Client: My target is a sigma factor from Streptosporangiaceae, possibly just one domain of it, and my binder is a nanobody.

Target sequence: MSGVEHDFGAFVAARATSLLRVAYLACGDETEAEDLLQTALERTYRKWDRVDHDNPEPYVRRVIVNAAISRARRRAVLSIVPMHSPPERPARGGGPG

Starting nanobody: QVQLVESGGGLVQAGGSLRLSCAASGFTSRFSYIHWYRQAPGKEREWVAAIYVSSGSTHYADSVKGRFTISRDNAKNTVYLQMNSLKPEDTAVYYCNVLQASRGLYVYNYWGQGTQVTVSA

Predicted starting complex, target first:
Amino acid sequence: MSGVEHDFGAFVAARATSLLRVAYLACGDETEAEDLLQTALERTYRKWDRVDHDNPEPYVRRVIVNAAISRARRRAVLSIVPMHSPPERPARGGGPG
Amino acid sequence: QVQLVESGGGLVQAGGSLRLSCAASGFTSRFSYIHWYRQAPGKEREWVAAIYVSSGSTHYADSVKGRFTISRDNAKNTVYLQMNSLKPEDTAVYYCNVLQASRGLYVYNYWGQGTQVTVSA
Repeated sequence: MSGVEHDFGAFVAARATSLLRVAYLACGDETEAEDLLQTALERTYRKWDRVDHDNPEPYVRRVIVNAAISRARRRAVLSIVPMHSPPERPARGGGPG
Repeated sequence: QVQLVESGGGLVQAGGSLRLSCAASGFTSRFSYIHWYRQAPGKEREWVAAIYVSSGSTHYADSVKGRFTISRDNAKNTVYLQMNSLKPEDTAVYYCNVLQASRGLYVYNYWGQGTQVTVSA
């Protein structure tokens, strides 16, 4: 193996922009996308020896998408509220969770 | 407008210790990885350590694990690399590097100018 087999940092520097955009497409929010990317990169680091270093990006993209699905599912569960009373204007965002 | 200023390099005998500092400011998002890299004469630049700003998670290259510690002082926006049990092979210019997400879904790569570390036998 070359000296790049432990160079997770070089991979992140080369691909972080494209991976951030994948995270945004998966969740629709810039701040959440940053959190998703960070989570995916930390999980990828822990398994770096098992990742195909010639082509690691598909692995990381799957981790991102799976994390986004999991967060959306948890958010939907926490946000289930009686949906009715449409006549009241909701106060702005920040609904109770 | 990330700004990076390294300091703390110098000459030290093998077995000694040094602490490098990287004064880093201008973070505008929650995704920021701060790295230390080093480059010895005639060699390619190699990654040494990283810290994720928000969580404090740390990562190390195998060659320095157990000897080097990366840490951050959030109040001063300064990242440190504590280098113990130094060896002549650690001789290099050490660079601070920041990966910072910015608006428009870009991750930007910023480098400092480096600080020289020389470890004599």

How does it sit?

Consultant: All structures and binding effects here come from computed models, not measurements. Numbering is sequential along each chain, without an antibody scheme.

The nanobody lies across the target's helices. CDR1 meets the stretch from Thr31 to Leu41, and CDR2 reaches Gln38, Glu42 and Tyr45. CDR3 covers target residues from Val12 to Tyr24, plus Glu30 and Glu34.

Client: What does R30V/S102Q/L105F do to the nanobody?

Consultant: Arg30 rests on the target's Thr31 and forms a salt bridge with Asp35. Ser102 has no lasting contact, while Leu105 lies against target Leu20, Arg21, Tyr24 and Glu30. Affinity is expected to fall sharply. No reliable binding arrangement emerges, so the damage cannot be assigned to one mutation.

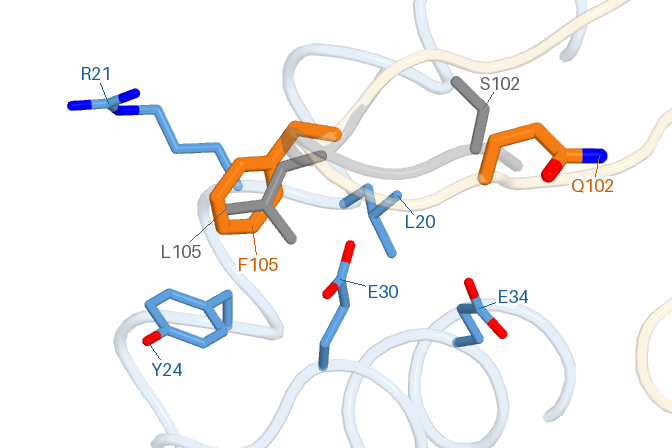
L105F and S102Q near target Leu20, Arg21, Tyr24, Glu30 and Glu34, with old side chains gray, new ones orange and target residues blue. Dashes in these pictures mark polar contacts in a single prediction; the text counts only contacts that most of the models share.

Client: And R30Y/F31Y/Y52F?

Consultant: Besides Arg30, this replaces Phe31, which nestles against target Glu34, Leu37, Gln38 and Leu41, and Tyr52, which touches Gln38. The design is expected to reduce affinity greatly, and its placement is uncertain. Losing a charge pair or pushing a hydroxyl toward the leucines could contribute.

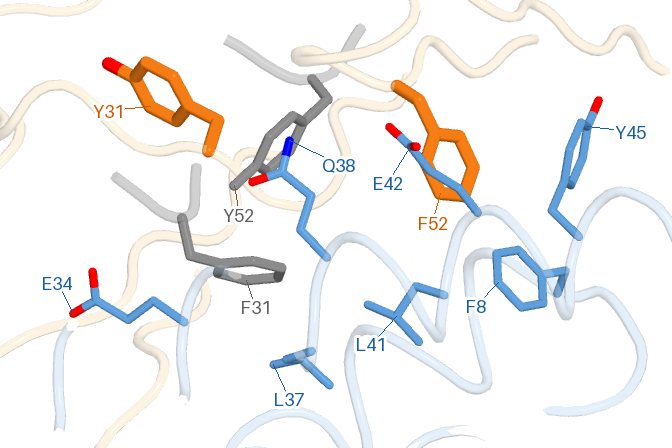
Y52F and F31Y with target Glu34, Leu37, Gln38, Leu41 and Glu42.

Client: What about Y106I?

Consultant: Tyr106 leans on the target's Arg21. Predicted affinity hardly moves. Isoleucine only grazes Thr17, Leu20 and Arg21, suggesting that the ring contributes little.

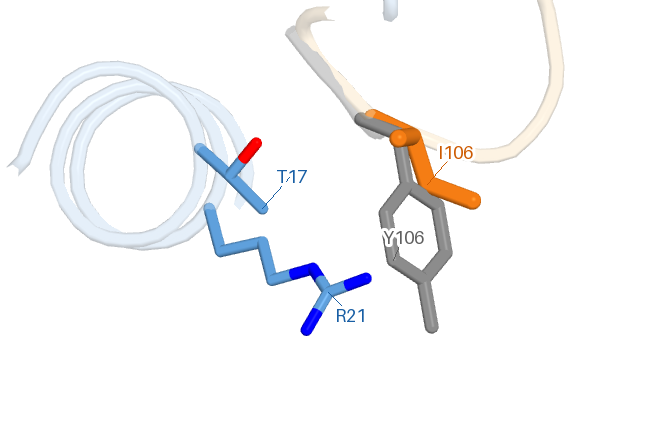
Y106I beside target Thr17 and Arg21.

Client: How does S29R fare?

Consultant: Ser29 in CDR1 just brushes the target's Glu34. This mutation is expected to enhance affinity, making it the best design so far. Arginine forms salt bridges with target Glu30 and Glu34, so its reach and positive charge probably suit this acidic patch.

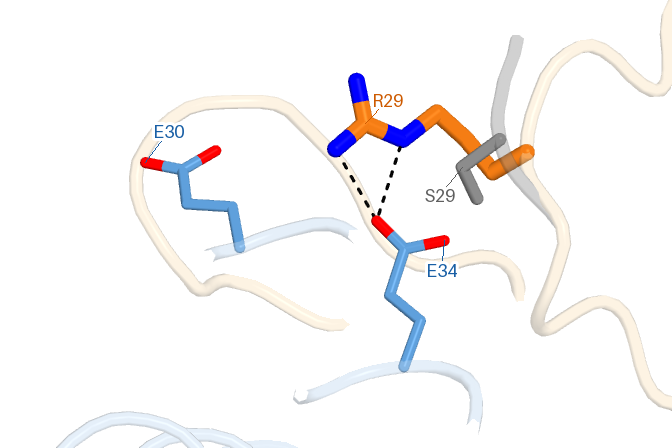
S29R with target Glu30 and Glu34.

Client: From there, what happens with R29S/Y52Q/L99F?

Consultant: Arg29 holds those salt bridges, Tyr52 now touches target Gln38 and Glu42, and Leu99 sits against Val12 and Ala13. A large loss of affinity is expected, with no dependable model of the complex. The starting design docks with Ser29, so that reversal alone seems an unlikely explanation.

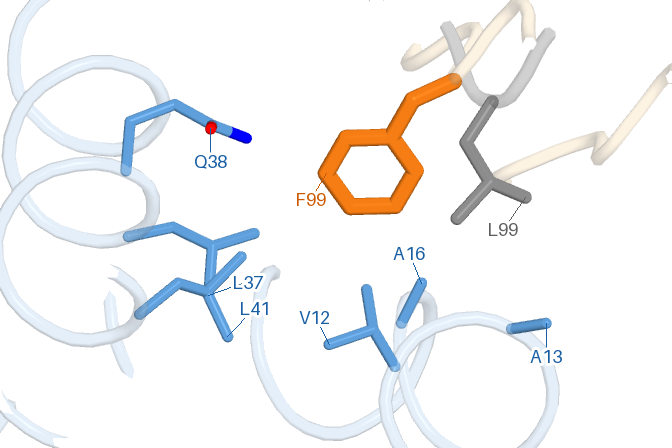
L99F among target Val12, Ala13, Ala16, Leu37, Gln38 and Leu41.

Client: What about R30K, which keeps the charge?

Consultant: Arg30 pairs with the target's Asp35 and makes a backbone hydrogen bond to Glu34. Lysine is expected to reduce affinity. It keeps the backbone bond and touches Thr31, but loses Asp35, perhaps because it lacks arginine's longer reach and broad charged tip.

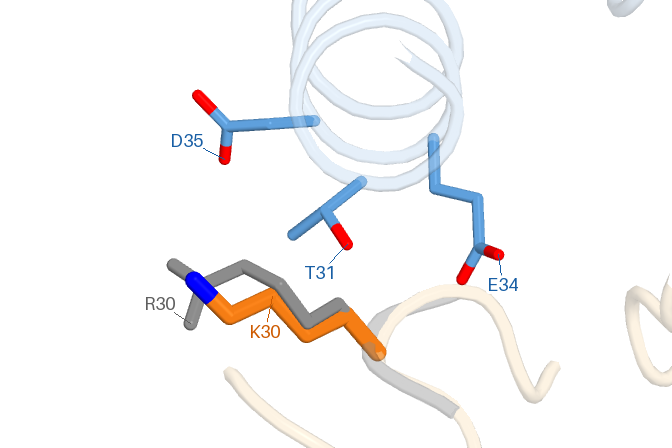
R30K near target Thr31, Glu34 and Asp35.

Client: And R30I/L99Q/L105F?

Consultant: Arg30 engages target Asp35, Leu99 covers Val12 and Ala13, and Leu105 fills the site around Leu20 and Tyr24. Expected affinity drops steeply, and the nanobody finds no convincing position. Removing a salt bridge while making a nonpolar contact polar may be too disruptive.

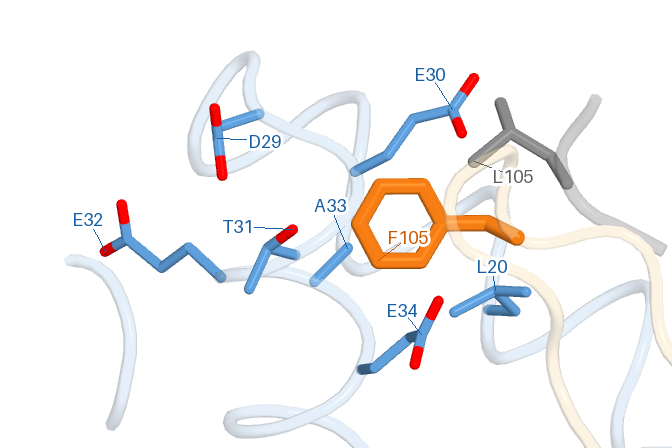
L105F, laid onto the earlier design's pose, near target Leu20, Glu30, Ala33 and Glu34.

Client: What does H35Q do?

Consultant: The nanobody's His35 presses against target Gly9. The mutation is expected to enhance affinity and is carried forward. Glutamine only skims Gly9 and Ala13, so the contacts do not explain the gain.

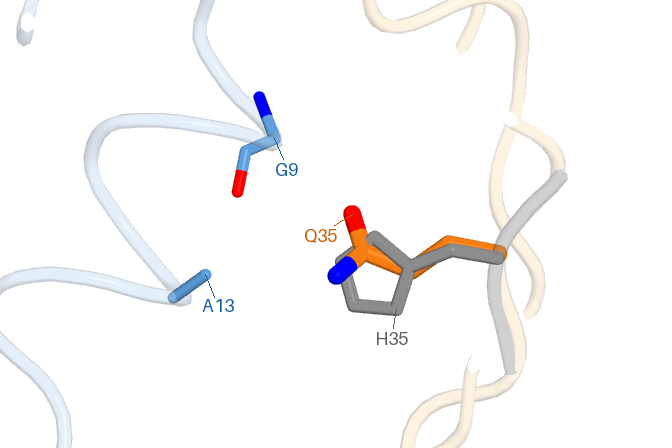
H35Q beside target Gly9 and Ala13.

Client: And T58R?

Consultant: Thr58 in CDR2 lies just within reach of the target's Tyr45. Affinity is expected to stay much the same. Arginine is equally marginal there, apparently finding no partner for its charge.

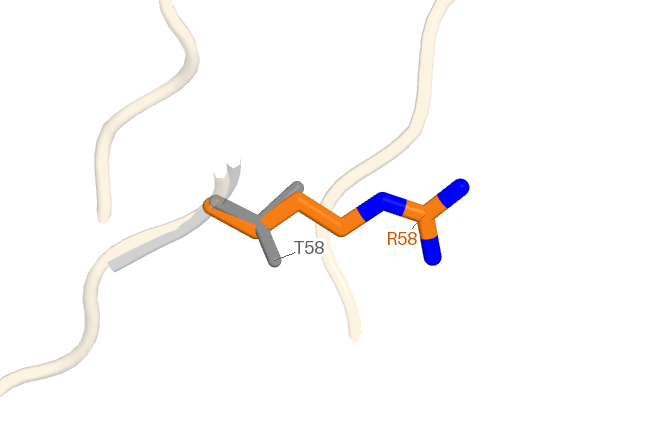
T58R, with no target residue close enough to be drawn.

Client: What about Y33W/Y52S/H59Y?

Consultant: Tyr33 touches target Val12, Tyr52 lies on Gln38 and Glu42, and His59 meets Phe8 and Tyr45. Together these mutations are expected to enhance affinity, giving a new best design so far.

Trp33 spans the target's Phe8, Val12 and Leu41, while Tyr59 covers Phe8, Glu42 and Tyr45. Both hydrogen-bond to Gln38, as does Ser52, although the nanobody's Ser54 and Ser55 lose their bonds to it. Larger rings plausibly cover this hydrophobic surface better, with the small serine making room, but the credit belongs to the set.

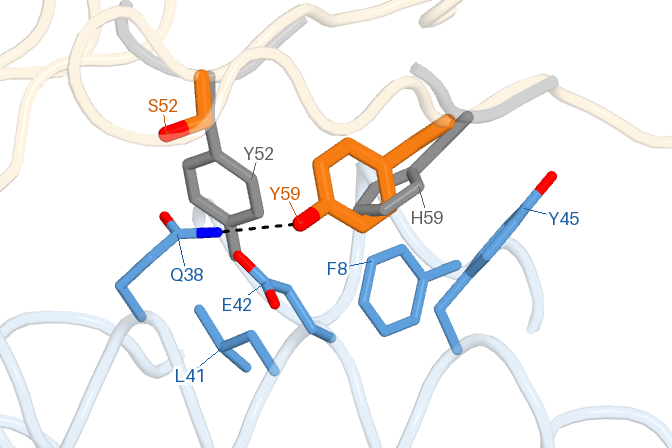
H59Y and Y52S with target Phe8, Gln38, Leu41, Glu42 and Tyr45.

Client: What if W33V follows?

Consultant: Trp33 has those contacts with target Phe8, Val12, Leu41 and Gln38. Valine is expected to reduce affinity severely. It touches Ala13 instead, the nanobody shifts, and Arg29 and Arg30 lose some contacts. A small hydrophobic side chain apparently cannot replace the indole's breadth and hydrogen bond.

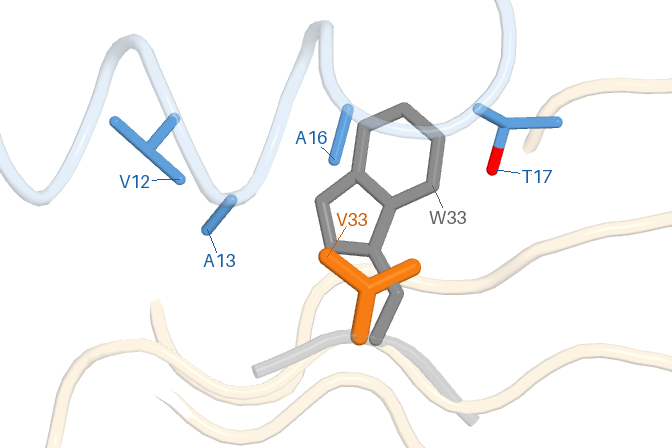
W33V, with the old binder laid onto the new pose, near target Val12, Ala13, Ala16 and Thr17.

Client: Back on the best design so far, how about R30D/F31L/L105F?

Consultant: Arg30 contacts target Thr31, Glu34 and Asp35, Phe31 lies along Glu34, Leu37, Gln38 and Leu41, and Leu105 sits by Leu20 and Tyr24. Predicted affinity is far lower. Neither Asp30 nor Leu31 holds a stable contact, and Arg29 loses its salt bridges, while Phe105 keeps most of leucine's partners. That points toward CDR1, where aspartate may be repelled by the acidic target surface.

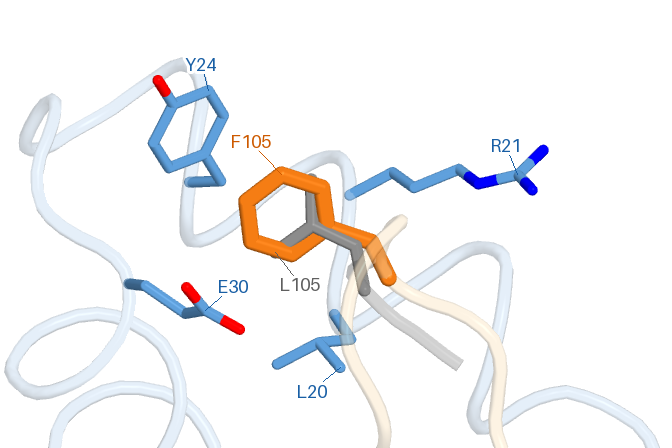
L105F against target Leu20, Arg21, Tyr24 and Glu30.

Client: And F31S/S57N/L105F?

Consultant: Phe31 and Leu105 sit as just described, and Ser57 hydrogen-bonds to the target's Glu42. This combination is expected to reduce affinity heavily. Ser31 bonds to Glu34 but gives up the leucines, and Asn57 touches Glu42 without the hydrogen bond. Phe105 again keeps most contacts, so lost hydrophobic cover at position 31 is a plausible cause, though not an isolated one.

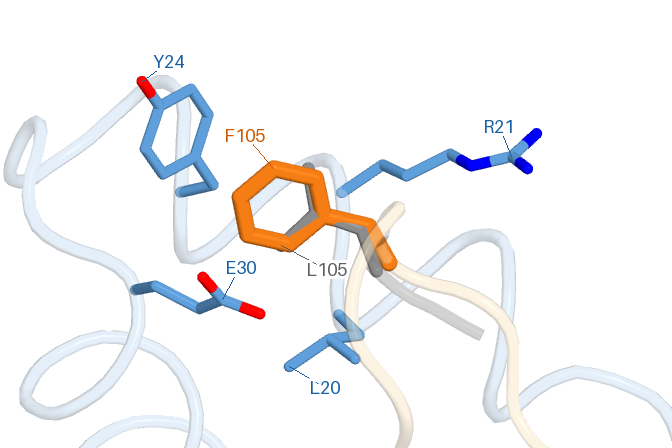
L105F surrounded by target Leu20, Arg21, Tyr24 and Glu30.

Client: What does W33F/Y59S/G104N do?

Consultant: Trp33 and Tyr59 share the target's Phe8 and Gln38, while Gly104 is at the fringe of Arg21 and Glu30. The expected loss of affinity is large. Phe33 merely brushes Gln38, Ser59 retains only Tyr45, and Asn104 stays peripheral. Uncovering Phe8 and losing the bonds to Gln38 probably account for it.

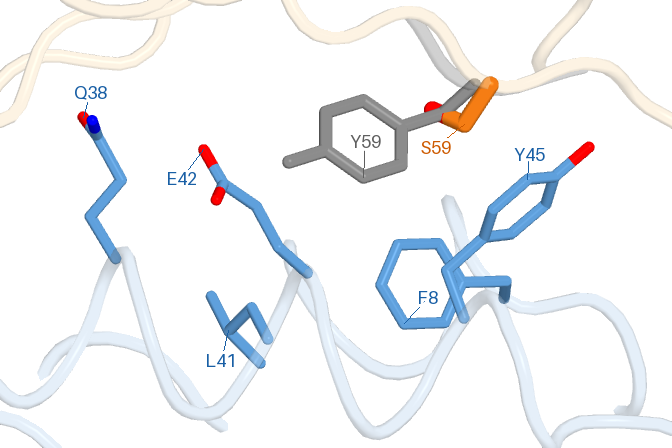
Y59S near target Phe8, Gln38, Leu41, Glu42 and Tyr45.

Client: And W33Y/Y59H/Y106T?

Consultant: The same two rings change, along with Tyr106, which now only skirts target Thr17, Leu20 and Arg21. The design is expected to reduce affinity. Tyr33 bonds to Gln38 but lacks tryptophan's hydrophobic contacts, and His59 keeps its packing without the Gln38 bond. A new hydrogen bond from Thr106 to Arg21 seemingly cannot compensate.

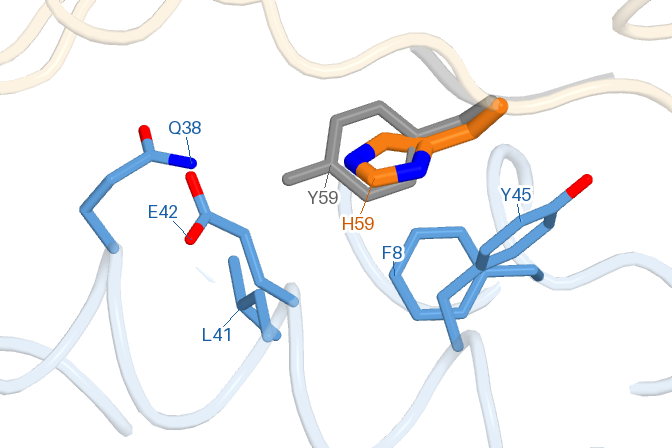
Y59H with target Phe8, Gln38, Leu41, Glu42 and Tyr45.

Client: How does R30K/Y106D/V107Q compare?

Consultant: Arg30 pairs with target Asp35, Tyr106 is marginal, and Val107 rests on Ala16, Thr17 and Leu20. Affinity is expected to decline. Lysine again loses Asp35, and Asp106 scarcely reaches Thr17. Gln107 trades nonpolar packing for hydrogen bonds to the target backbone, and Leu105 loses touch with Leu20. Since R30K is unfavorable alone, the other mutations' share is unclear.

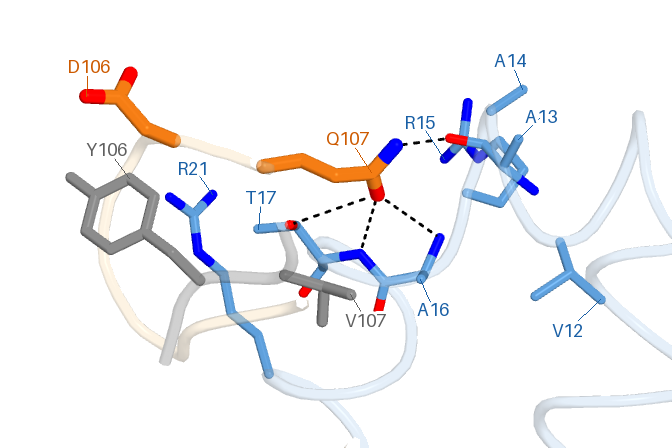
V107Q and Y106D near target Ala13, Ala16, Thr17 and Arg21.

Client: What about Y106F?

Consultant: Tyr106 makes only glancing contact around the target's Arg21. No real change in affinity is expected. Phenylalanine settles against Arg21, and the hydroxyl appears dispensable.

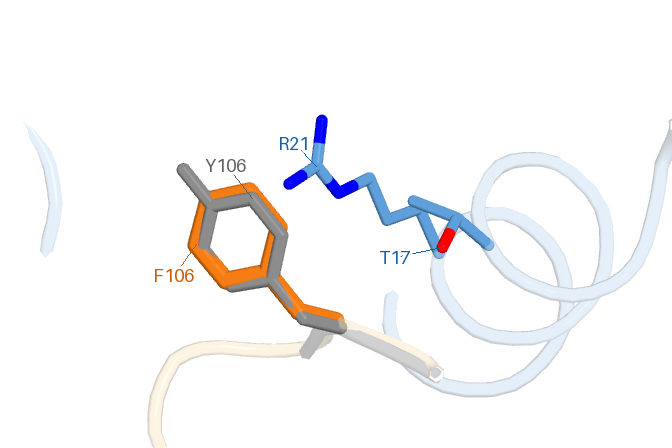
Y106F next to target Thr17 and Arg21.

Client: And G104S?

Consultant: Gly104 hardly meets target Arg21 and Glu30. Predicted affinity stays about level. Serine makes the same faint contacts, so there seems to be room for it but little to gain.

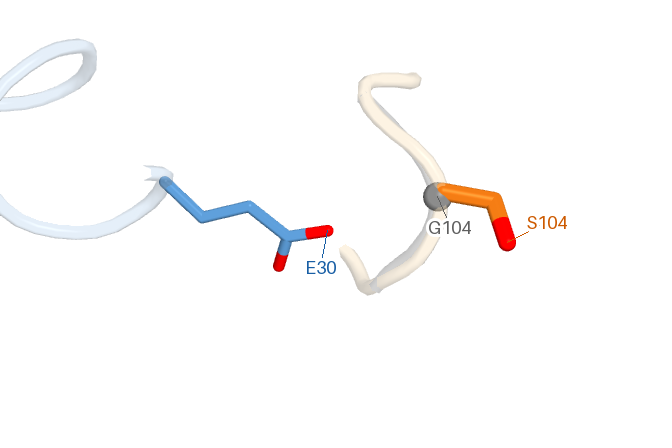
G104S near target Glu30.

Client: What does L105M do?

Consultant: Leu105 lies against target Leu20, Arg21, Tyr24 and Glu30, with a backbone hydrogen bond to Arg21. Affinity is expected to be essentially unchanged. Methionine preserves that bond and all the packing except on Arg21, suggesting that a flexible hydrophobic chain serves about as well.

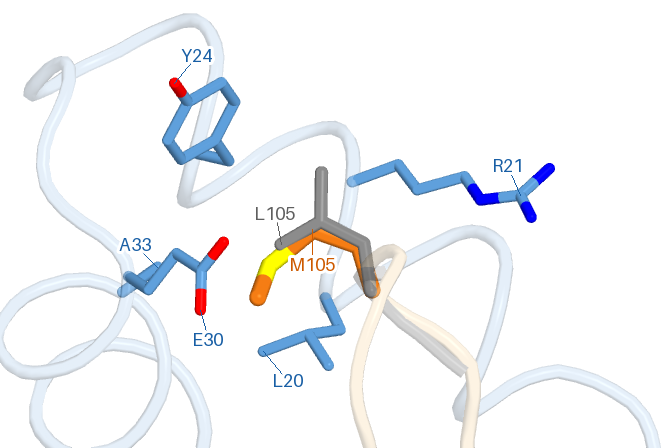
L105M among target Leu20, Arg21, Tyr24, Glu30 and Ala33.

Client: Which design comes out best overall?

Consultant: The one carrying S29R/Y33W/H35Q/Y52S/H59Y. Its interface is modelled with confidence, and its expected affinity is far above the starting design's.

Final nanobody: QVQLVESGGGLVQAGGSLRLSCAASGFTRRFSWIQWYRQAPGKEREWVAAISVSSGSTYYADSVKGRFTISRDNAKNTVYLQMNSLKPEDTAVYYCNVLQASRGLYVYNYWGQGTQVTVSA

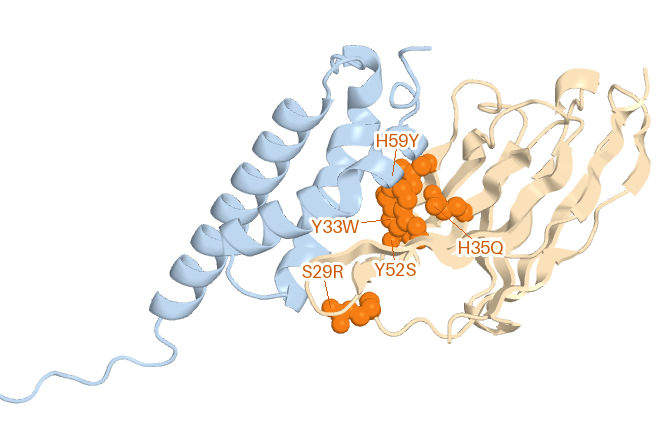
The whole final complex, with the target pale blue, the binder pale orange and side chains that differ from the start as orange spheres.

Client: So what does this target want from a binder?

Consultant: The predictions favor arginines at binder positions 29 and 30, facing the target's acidic Glu30, Glu34 and Asp35. They also favor aromatic cover over the target's Phe8, Val12, Leu37, Leu41 and Tyr45, supplied by Phe31, Trp33 and Tyr59. Those last two join Ser52 in hydrogen-bonding to target Gln38, while serines 55 and 57 bond to Glu42. Glutamine is preferred to histidine at binder position 35, for unclear reasons.

In CDR3, the models support leucine or methionine at 105, with Val107 alongside covering the target's Leu20. Binder positions 58, 104 and 106 tolerate the single mutations tried but offer no gain.

The predictions argue against replacing Arg30, even with lysine, and against shrinking the rings at 31, 33 or 59, though for 31 and 59 the evidence comes only from combinations. Phenylalanine at 105 also warrants caution: every design carrying it has much lower predicted affinity, but it never appears alone.